Q: The target is a plastid lipid-associated protein/fibrillin conserved domain-containing protein from Cyanophyceae.

Target sequence: MTATLEFLDLDKNRPAPGELITQLLALEKSAKKERRVYGFEQLLGQWRLTFITGTKKAQKQAGNVLGKGRYLPGFVTVAIAYSEAPDNDPTAEWQKGTVLNSVKFGLLNLAVSGAIKFQAQKRLLAFDFTHITVKLGGIQLYDGDMRGGDEAAAKFHATPIGKLPFFSYFYVAEKAIAARGKGGGVALWTKLD

Starting minibinder: DDEEEEILEAALEVIAAILDPKARTPRSRRAFRIVFPQYFAAGEDDDEAAEDLLRRLEEARRR

In silico complex, binder last:
Amino acid sequence: MTATLEFLDLDKNRPAPGELITQLLALEKSAKKERRVYGFEQLLGQWRLTFITGTKKAQKQAGNVLGKGRYLPGFVTVAIAYSEAPDNDPTAEWQKGTVLNSVKFGLLNLAVSGAIKFQAQKRLLAFDFTHITVKLGGIQLYDGDMRGGDEAAAKFHATPIGKLPFFSYFYVAEKAIAARGKGGGVALWTKLD
Amino acid sequence: DDEEEEILEAALEVIAAILDPKARTPRSRRAFRIVFPQYFAAGEDDDEAAEDLLRRLEEARRR
Repeated sequence: MTATLEFLDLDKNRPAPGELITQLLALEKSAKKERRVYGFEQLLGQWRLTFITGTKKAQKQAGNVLGKGRYLPGFVTVAIAYSEAPDNDPTAEWQKGTVLNSVKFGLLNLAVSGAIKFQAQKRLLAFDFTHITVKLGGIQLYDGDMRGGDEAAAKFHATPIGKLPFFSYFYVAEKAIAARGKGGGVALWTKLD
Repeated sequence: DDEEEEILEAALEVIAAILDPKARTPRSRRAFRIVFPQYFAAGEDDDEAAEDLLRRLEEARRR
């Protein structure tokens, strides 16, 4: 039996931040105890960032072990989208894909993208950003490679996980995913249709 | 409200840093953390991650 997140409609009946953190920590503990494994295909698609806590560094500076989390406000959409690479080998230890990290605020649309790799046994997803776009009201203000375009992508796949930013996903369901970041913070995303 | 204004100001600072590396300021790092919070949750050192991202943007300049 898999523990599930007890949130119903985050627009109407969302839990207080402390209550949500308690549930997320319980889900993380349960996933580790049960040695849960998630398939790469379950992470594919678009996810809106709904709730996030501070990092270990921010928490130490504030004198807390785990900082107070917050819900993202409705006037901004922060999202992460995962796609499979065309040459992905589903039997490989590390599966390959791409990430799009986007922020929409009014007419502003900011996005960064790059490669990802995912290891199902440890539920680790690492990423790097090699491309950025900026749009205002549909007008493209910038669209270009970040340093290392193709070189950075090749280097990324050869780079050990400990030298990369990553999420450890401890809850993956049809409508929500949750992870602990390398920096120690916890994040919750909900599915975008 | 104050939160909406803060996010707007951070977004404009990020856009300025992207469009013109010479417009980058010490506040650019904080602005990136406000605008891309999930990226910084994934790293070990917010300050170094912000500096790496800004350096990449500066080097990606086409001119």

All structures and binding outcomes here are computed predictions, not laboratory measurements.

What happens with aspartate in place of Pro37, in the binder's third helix?

A: It is expected to reduce affinity greatly. Pro37 only grazes the target's Leu49, Ile52 and Val78, and the mutant has no reliable bound position. A charge probably suits these nonpolar neighbours poorly.

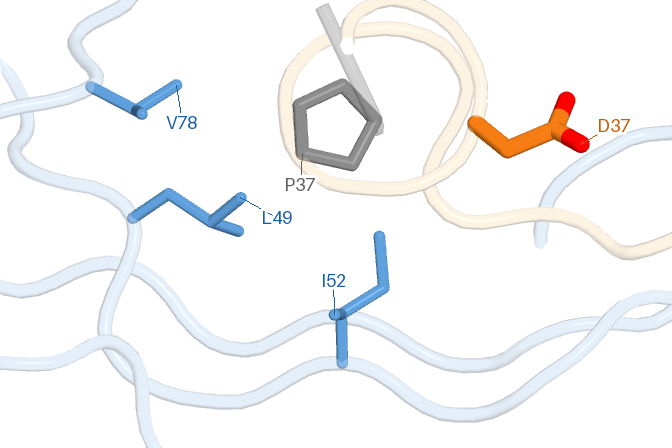
Aspartate in place of Pro37 with target Leu49, Ile52 and Val78, showing the old side chain in gray, the new in orange and target residues in blue. Each close-up shows one of several predicted models, with close polar atoms joined by dashes; the description keeps to bonds found in a majority of the models.

Q: And aspartate in place of Val35, in the second helix?

A: A large reduction in affinity is expected. Val35 rests against the target's Val103, whereas the mutant cannot be placed with confidence. Aspartate likely resists giving up water to join this hydrophobic contact.

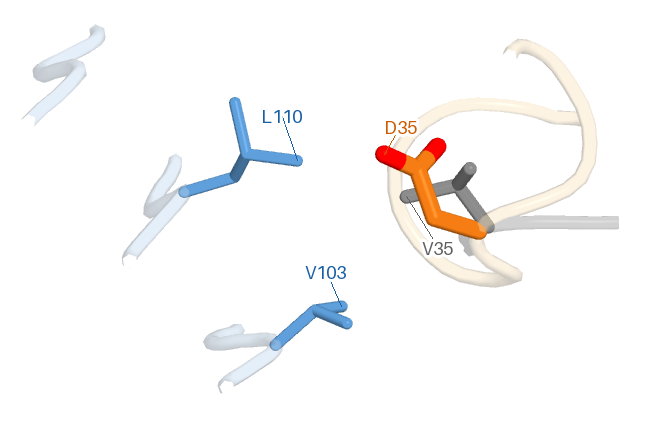
Aspartate in place of Val35, with target Val103 and Leu110.

Q: What about isoleucine in place of Phe36, in the loop between those helices?

A: This is expected to reduce affinity. Phe36 lies against the target's Val103, Leu110 and Val112. The mutant's placement is uncertain; isoleucine is also hydrophobic, so its branching near the backbone may be the difficulty.

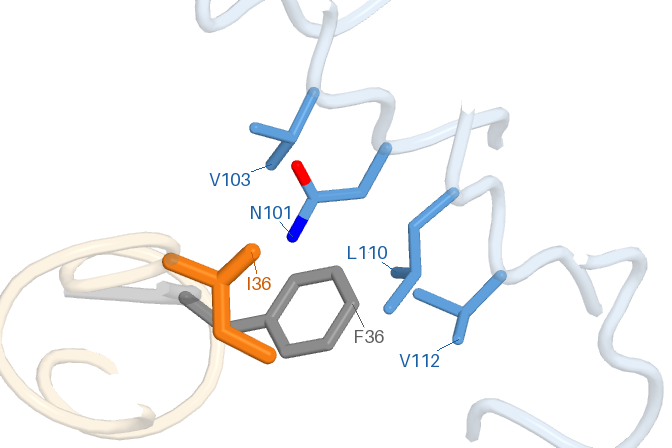
Isoleucine in place of Phe36, with target Val103, Leu110 and Val112.

Q: How does tyrosine in place of Glu44, in the loop after the third helix, fare?

A: Reduced affinity is expected. Glu44 leans on the target's Lys182, and no dependable complex emerges with tyrosine. Losing a negative charge beside that lysine may matter.

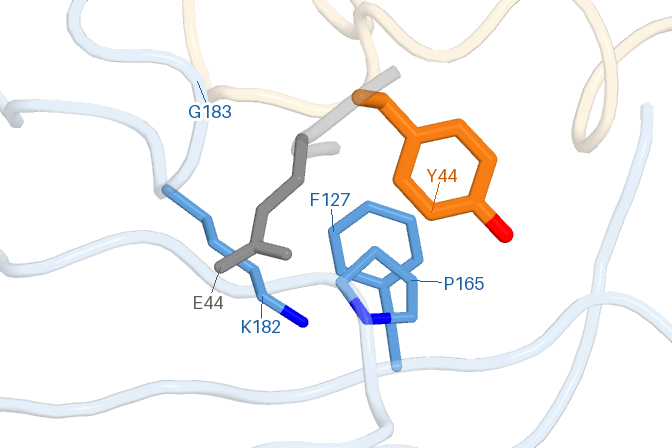
Tyrosine in place of Glu44, with target Pro165, Lys182 and Gly183.

Q: And leucine in place of Glu44?

A: It too is expected to reduce affinity. Leucine leaves the target's Lys182 and merely brushes Pro165. Binder Gly43 also loses its backbone hydrogen bond to target Gly183, and binder Asp45 its salt bridge to target Lys57, suggesting that glutamate helps position the loop.

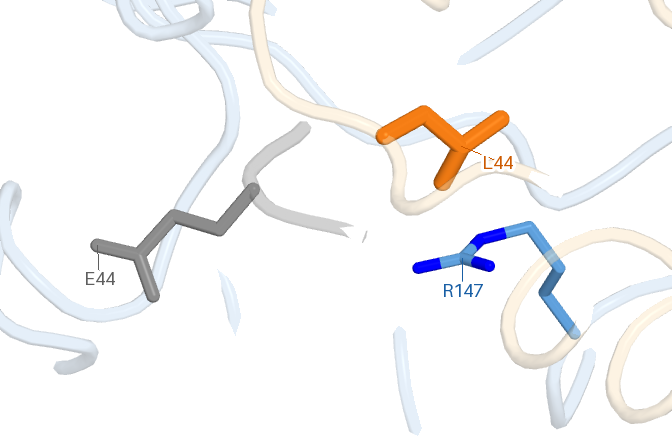
Leucine in place of Glu44, with target Arg147.

Q: What does lysine in place of Ile18, in the first helix, do?

A: The mutation is expected to reduce affinity. Ile18 nestles against the target's Ile132, Val134 and Tyr142, while the mutant finds no convincing position. That hydrophobic patch probably accommodates a charge poorly.

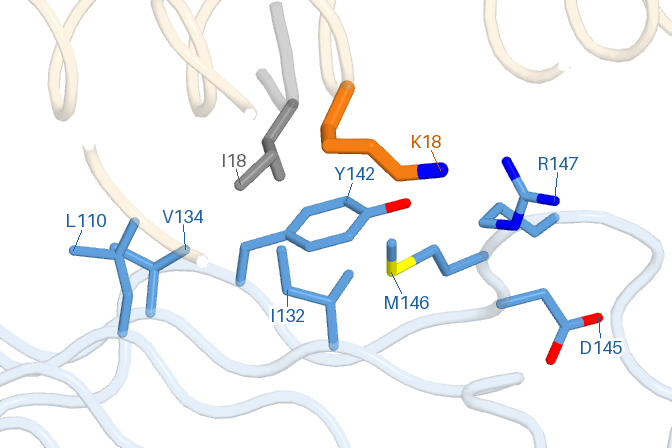
Lysine in place of Ile18, with target Ile132, Val134 and Tyr142.

Q: And glycine in place of Ala41, in the third helix?

A: Expected affinity is reduced. Alanine's methyl group meets the target's Ile52 and Phe167; glycine only skims Thr55 and Gly181 through Gly183. Lost packing and a more flexible helix could both contribute.

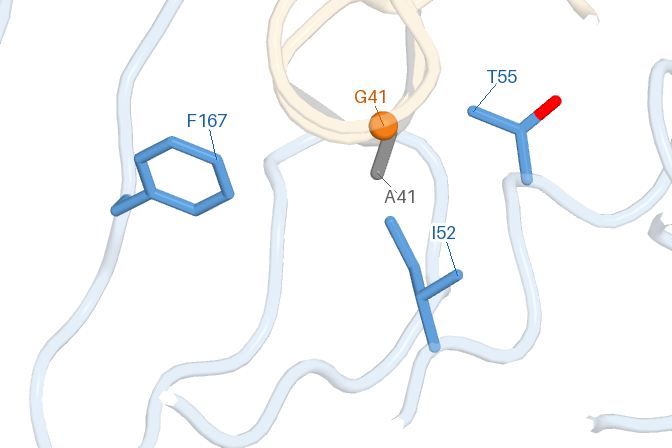
Glycine in place of Ala41, with target Ile52, Thr55 and Phe167.

Q: What about glutamate in place of Asp46, in the fourth helix?

A: This is expected to enhance affinity, and the mutant replaces the starting design as the incumbent. Aspartate hardly reaches the target's Thr55, whereas glutamate settles against it. The extra methylene probably adds useful reach while keeping the charge.

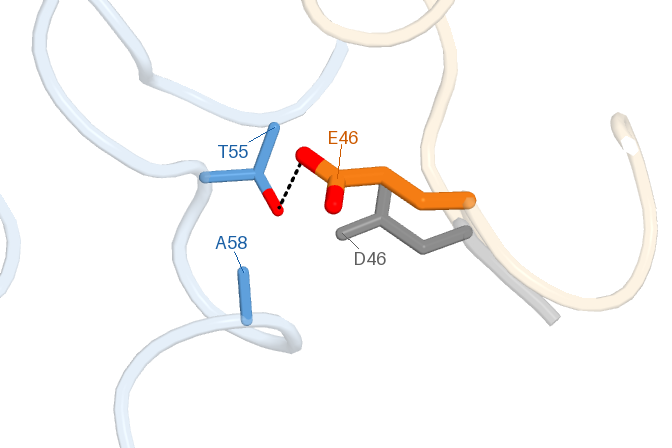
Glutamate in place of Asp46, with target Thr55 and Ala58.

Q: With Glu46 kept, how does valine in place of Ala42, in the third helix, compare?

A: It is expected to reduce affinity. Ala42 fits against the target's Phe127, Pro165, Phe166 and Phe167, with backbone hydrogen bonds to Phe166 and Lys182. Valine loses the Phe166 contact and trades both bonds for one to target Gly183, suggesting that its bulk shifts the backbone.

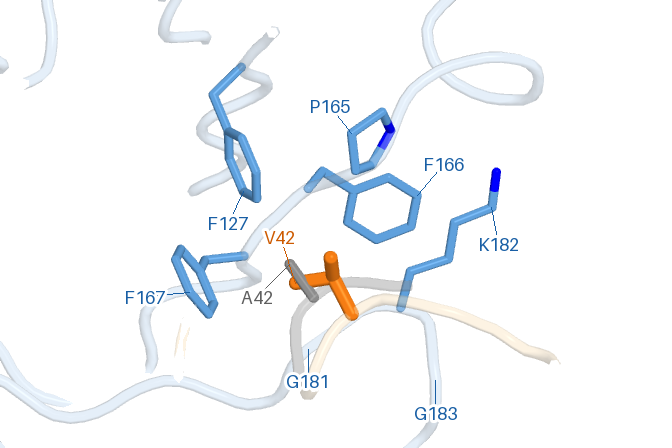
Valine in place of Ala42, with target Phe127, Pro165, Phe166 and Phe167.

Q: And arginine in place of Glu44?

A: That is expected to reduce affinity sharply. Glutamate contacts the target's Lys182, but arginine yields no trustworthy bound arrangement. A preference for negative charge would fit all three replacements: neutral ones cost something, and a positive one costs more.

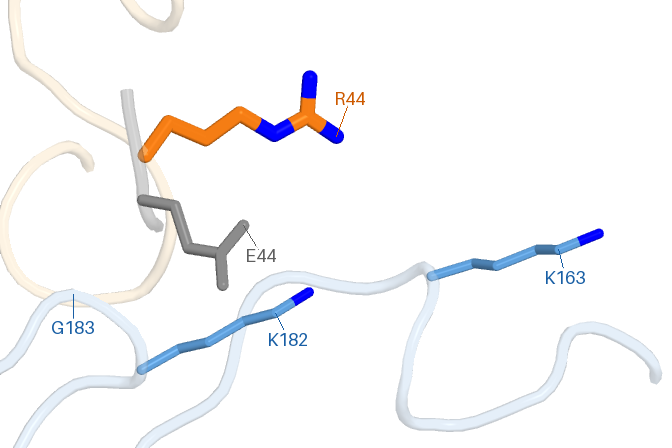
Arginine in place of Glu44, with target Lys163, Lys182 and Gly183.

Q: What happens with leucine in place of Phe36?

A: Affinity is expected to stay about the same, so the incumbent keeps phenylalanine. Leucine retains the target's Leu110 but loses Val103 and Val112. Binder Ile34 and Pro37 gain contacts with target Val65 and Val78, respectively, which may compensate. Given the isoleucine result, shape seems more important here than aromaticity.

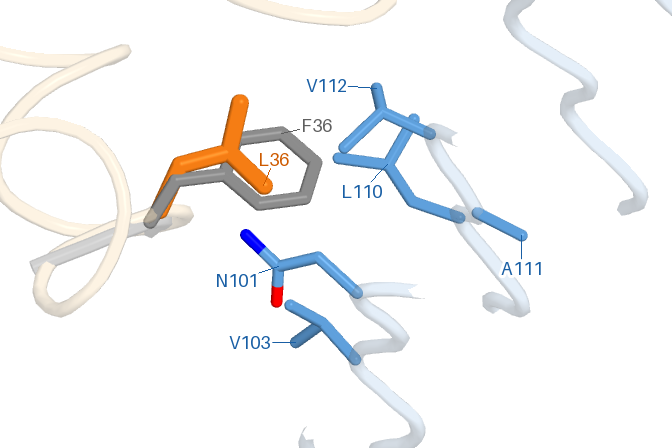
Leucine in place of Phe36, with target Val103, Leu110 and Val112.

Q: And arginine in place of Glu3, in the first helix?

A: Predicted affinity is essentially unchanged, and the incumbent stands. Both side chains lie against the target's Pro73 and Phe75. Arginine brings a like charge near target Arg70, apparently at little cost.

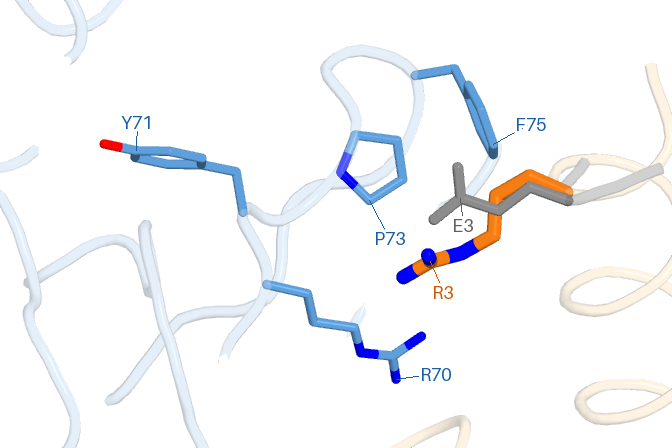
Arginine in place of Glu3, with target Arg70, Pro73 and Phe75.

Q: What about valine in place of Gly43, in the loop after the third helix?

A: It is expected to enhance affinity greatly, making this mutant the incumbent. Either residue forms a backbone hydrogen bond with the target's Gly183. Elsewhere, binder Pro37 gains contact with target Val78, and binder Arg61 and Arg62 hydrogen-bond to the backbones of target Asp145 and Leu141, respectively, although binder Ala42 loses its bond to target Lys182. Valine's own contacts do not explain the gain; it may stiffen the loop.

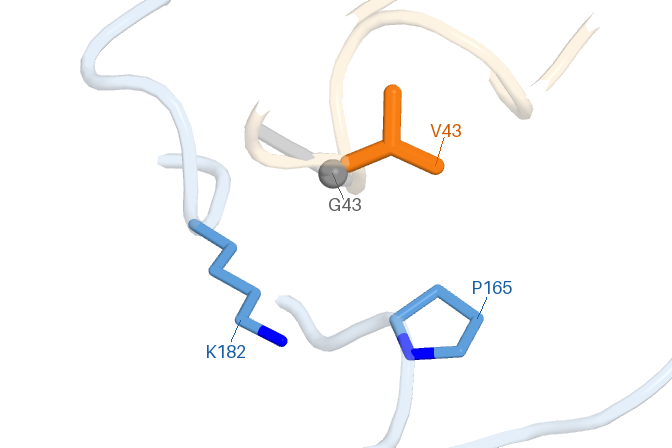
Valine in place of Gly43, with target Pro165 and Lys182.

Q: With Val43 and Glu46 kept, what does leucine in place of Arg33, in the second helix, do?

A: A reduction in affinity is expected. Arg33 rests on the target's Leu66, while leucine makes no lasting contact, and the interactions just gained by binder Pro37 and Arg61 disappear. Arginine's length may be what reaches the target.

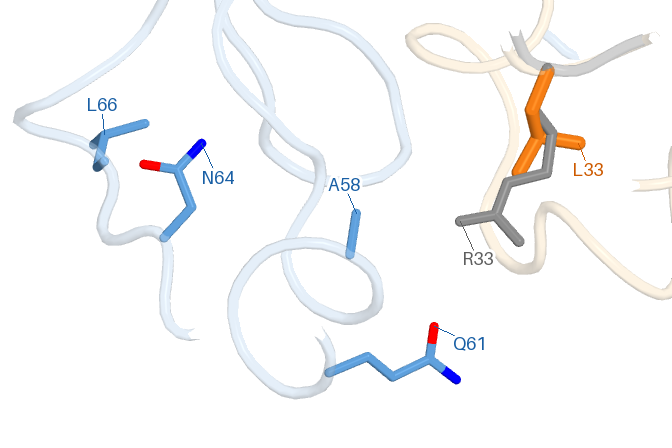
Leucine in place of Arg33, with target Gln61, Asn64 and Leu66.

Q: And tryptophan in place of Ala60, in the binder's tail?

A: This is expected to reduce affinity. Both residues touch the target's Met146, but binder Arg61 and Arg62 lose their hydrogen bonds, and binder Arg63 leaves target His131. The large ring probably displaces the tail.

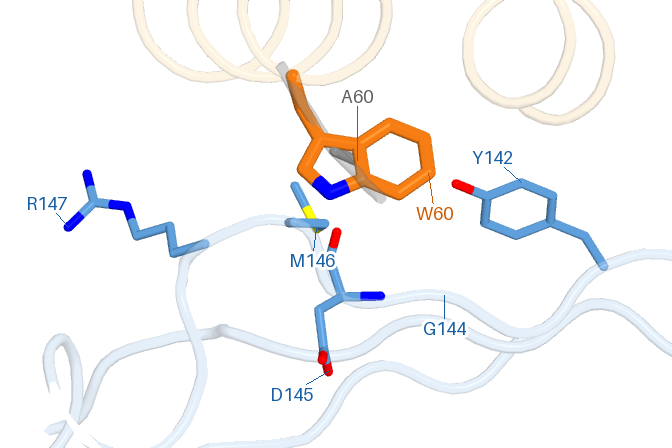
Tryptophan in place of Ala60, with target Tyr142, Asp145 and Met146.

Q: Which design comes out best overall?

A: The one with valine in place of Gly43 and glutamate in place of Asp46, together expected to enhance affinity greatly over the start.

Final sequence: DDEEEEILEAALEVIAAILDPKARTPRSRRAFRIVFPQYFAAVEDEDEAAEDLLRRLEEARRR

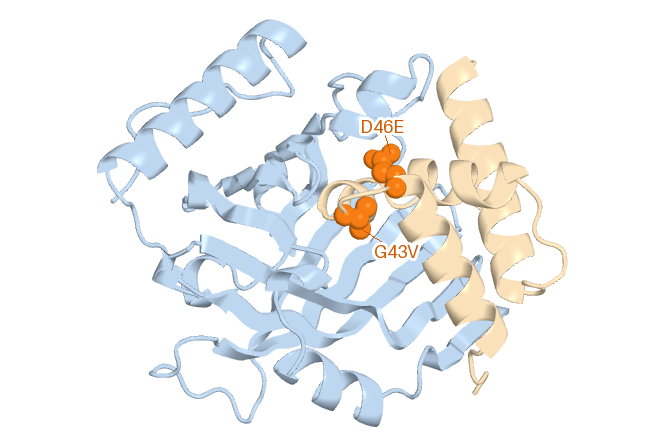
The final complex, with the target pale blue, the binder pale orange and the changed side chains, Val43 and Glu46, as orange spheres.

Q: What does this target want from a binder?

A: The predictions favor hydrophobic side chains against the target's nonpolar strands: binder Ile18, Val35, Pro37, and phenylalanine or leucine at 36. Binder Gln38 and Arg56 add modelled hydrogen bonds, though no mutation tests them. Alanine suits 41 and 42, followed by valine at 43 and glutamate at 44 and 46, the latter two beside target Lys182 and Thr55. A long arginine is preferred at binder position 33 and a small alanine at 60, while position 3 tolerates either charge.

The predictions disfavor charges on the hydrophobic patches, leucine at 33, isoleucine at 36, glycine at 41, added bulk at 42 or 60, and removing or, especially, reversing the negative charge at 44.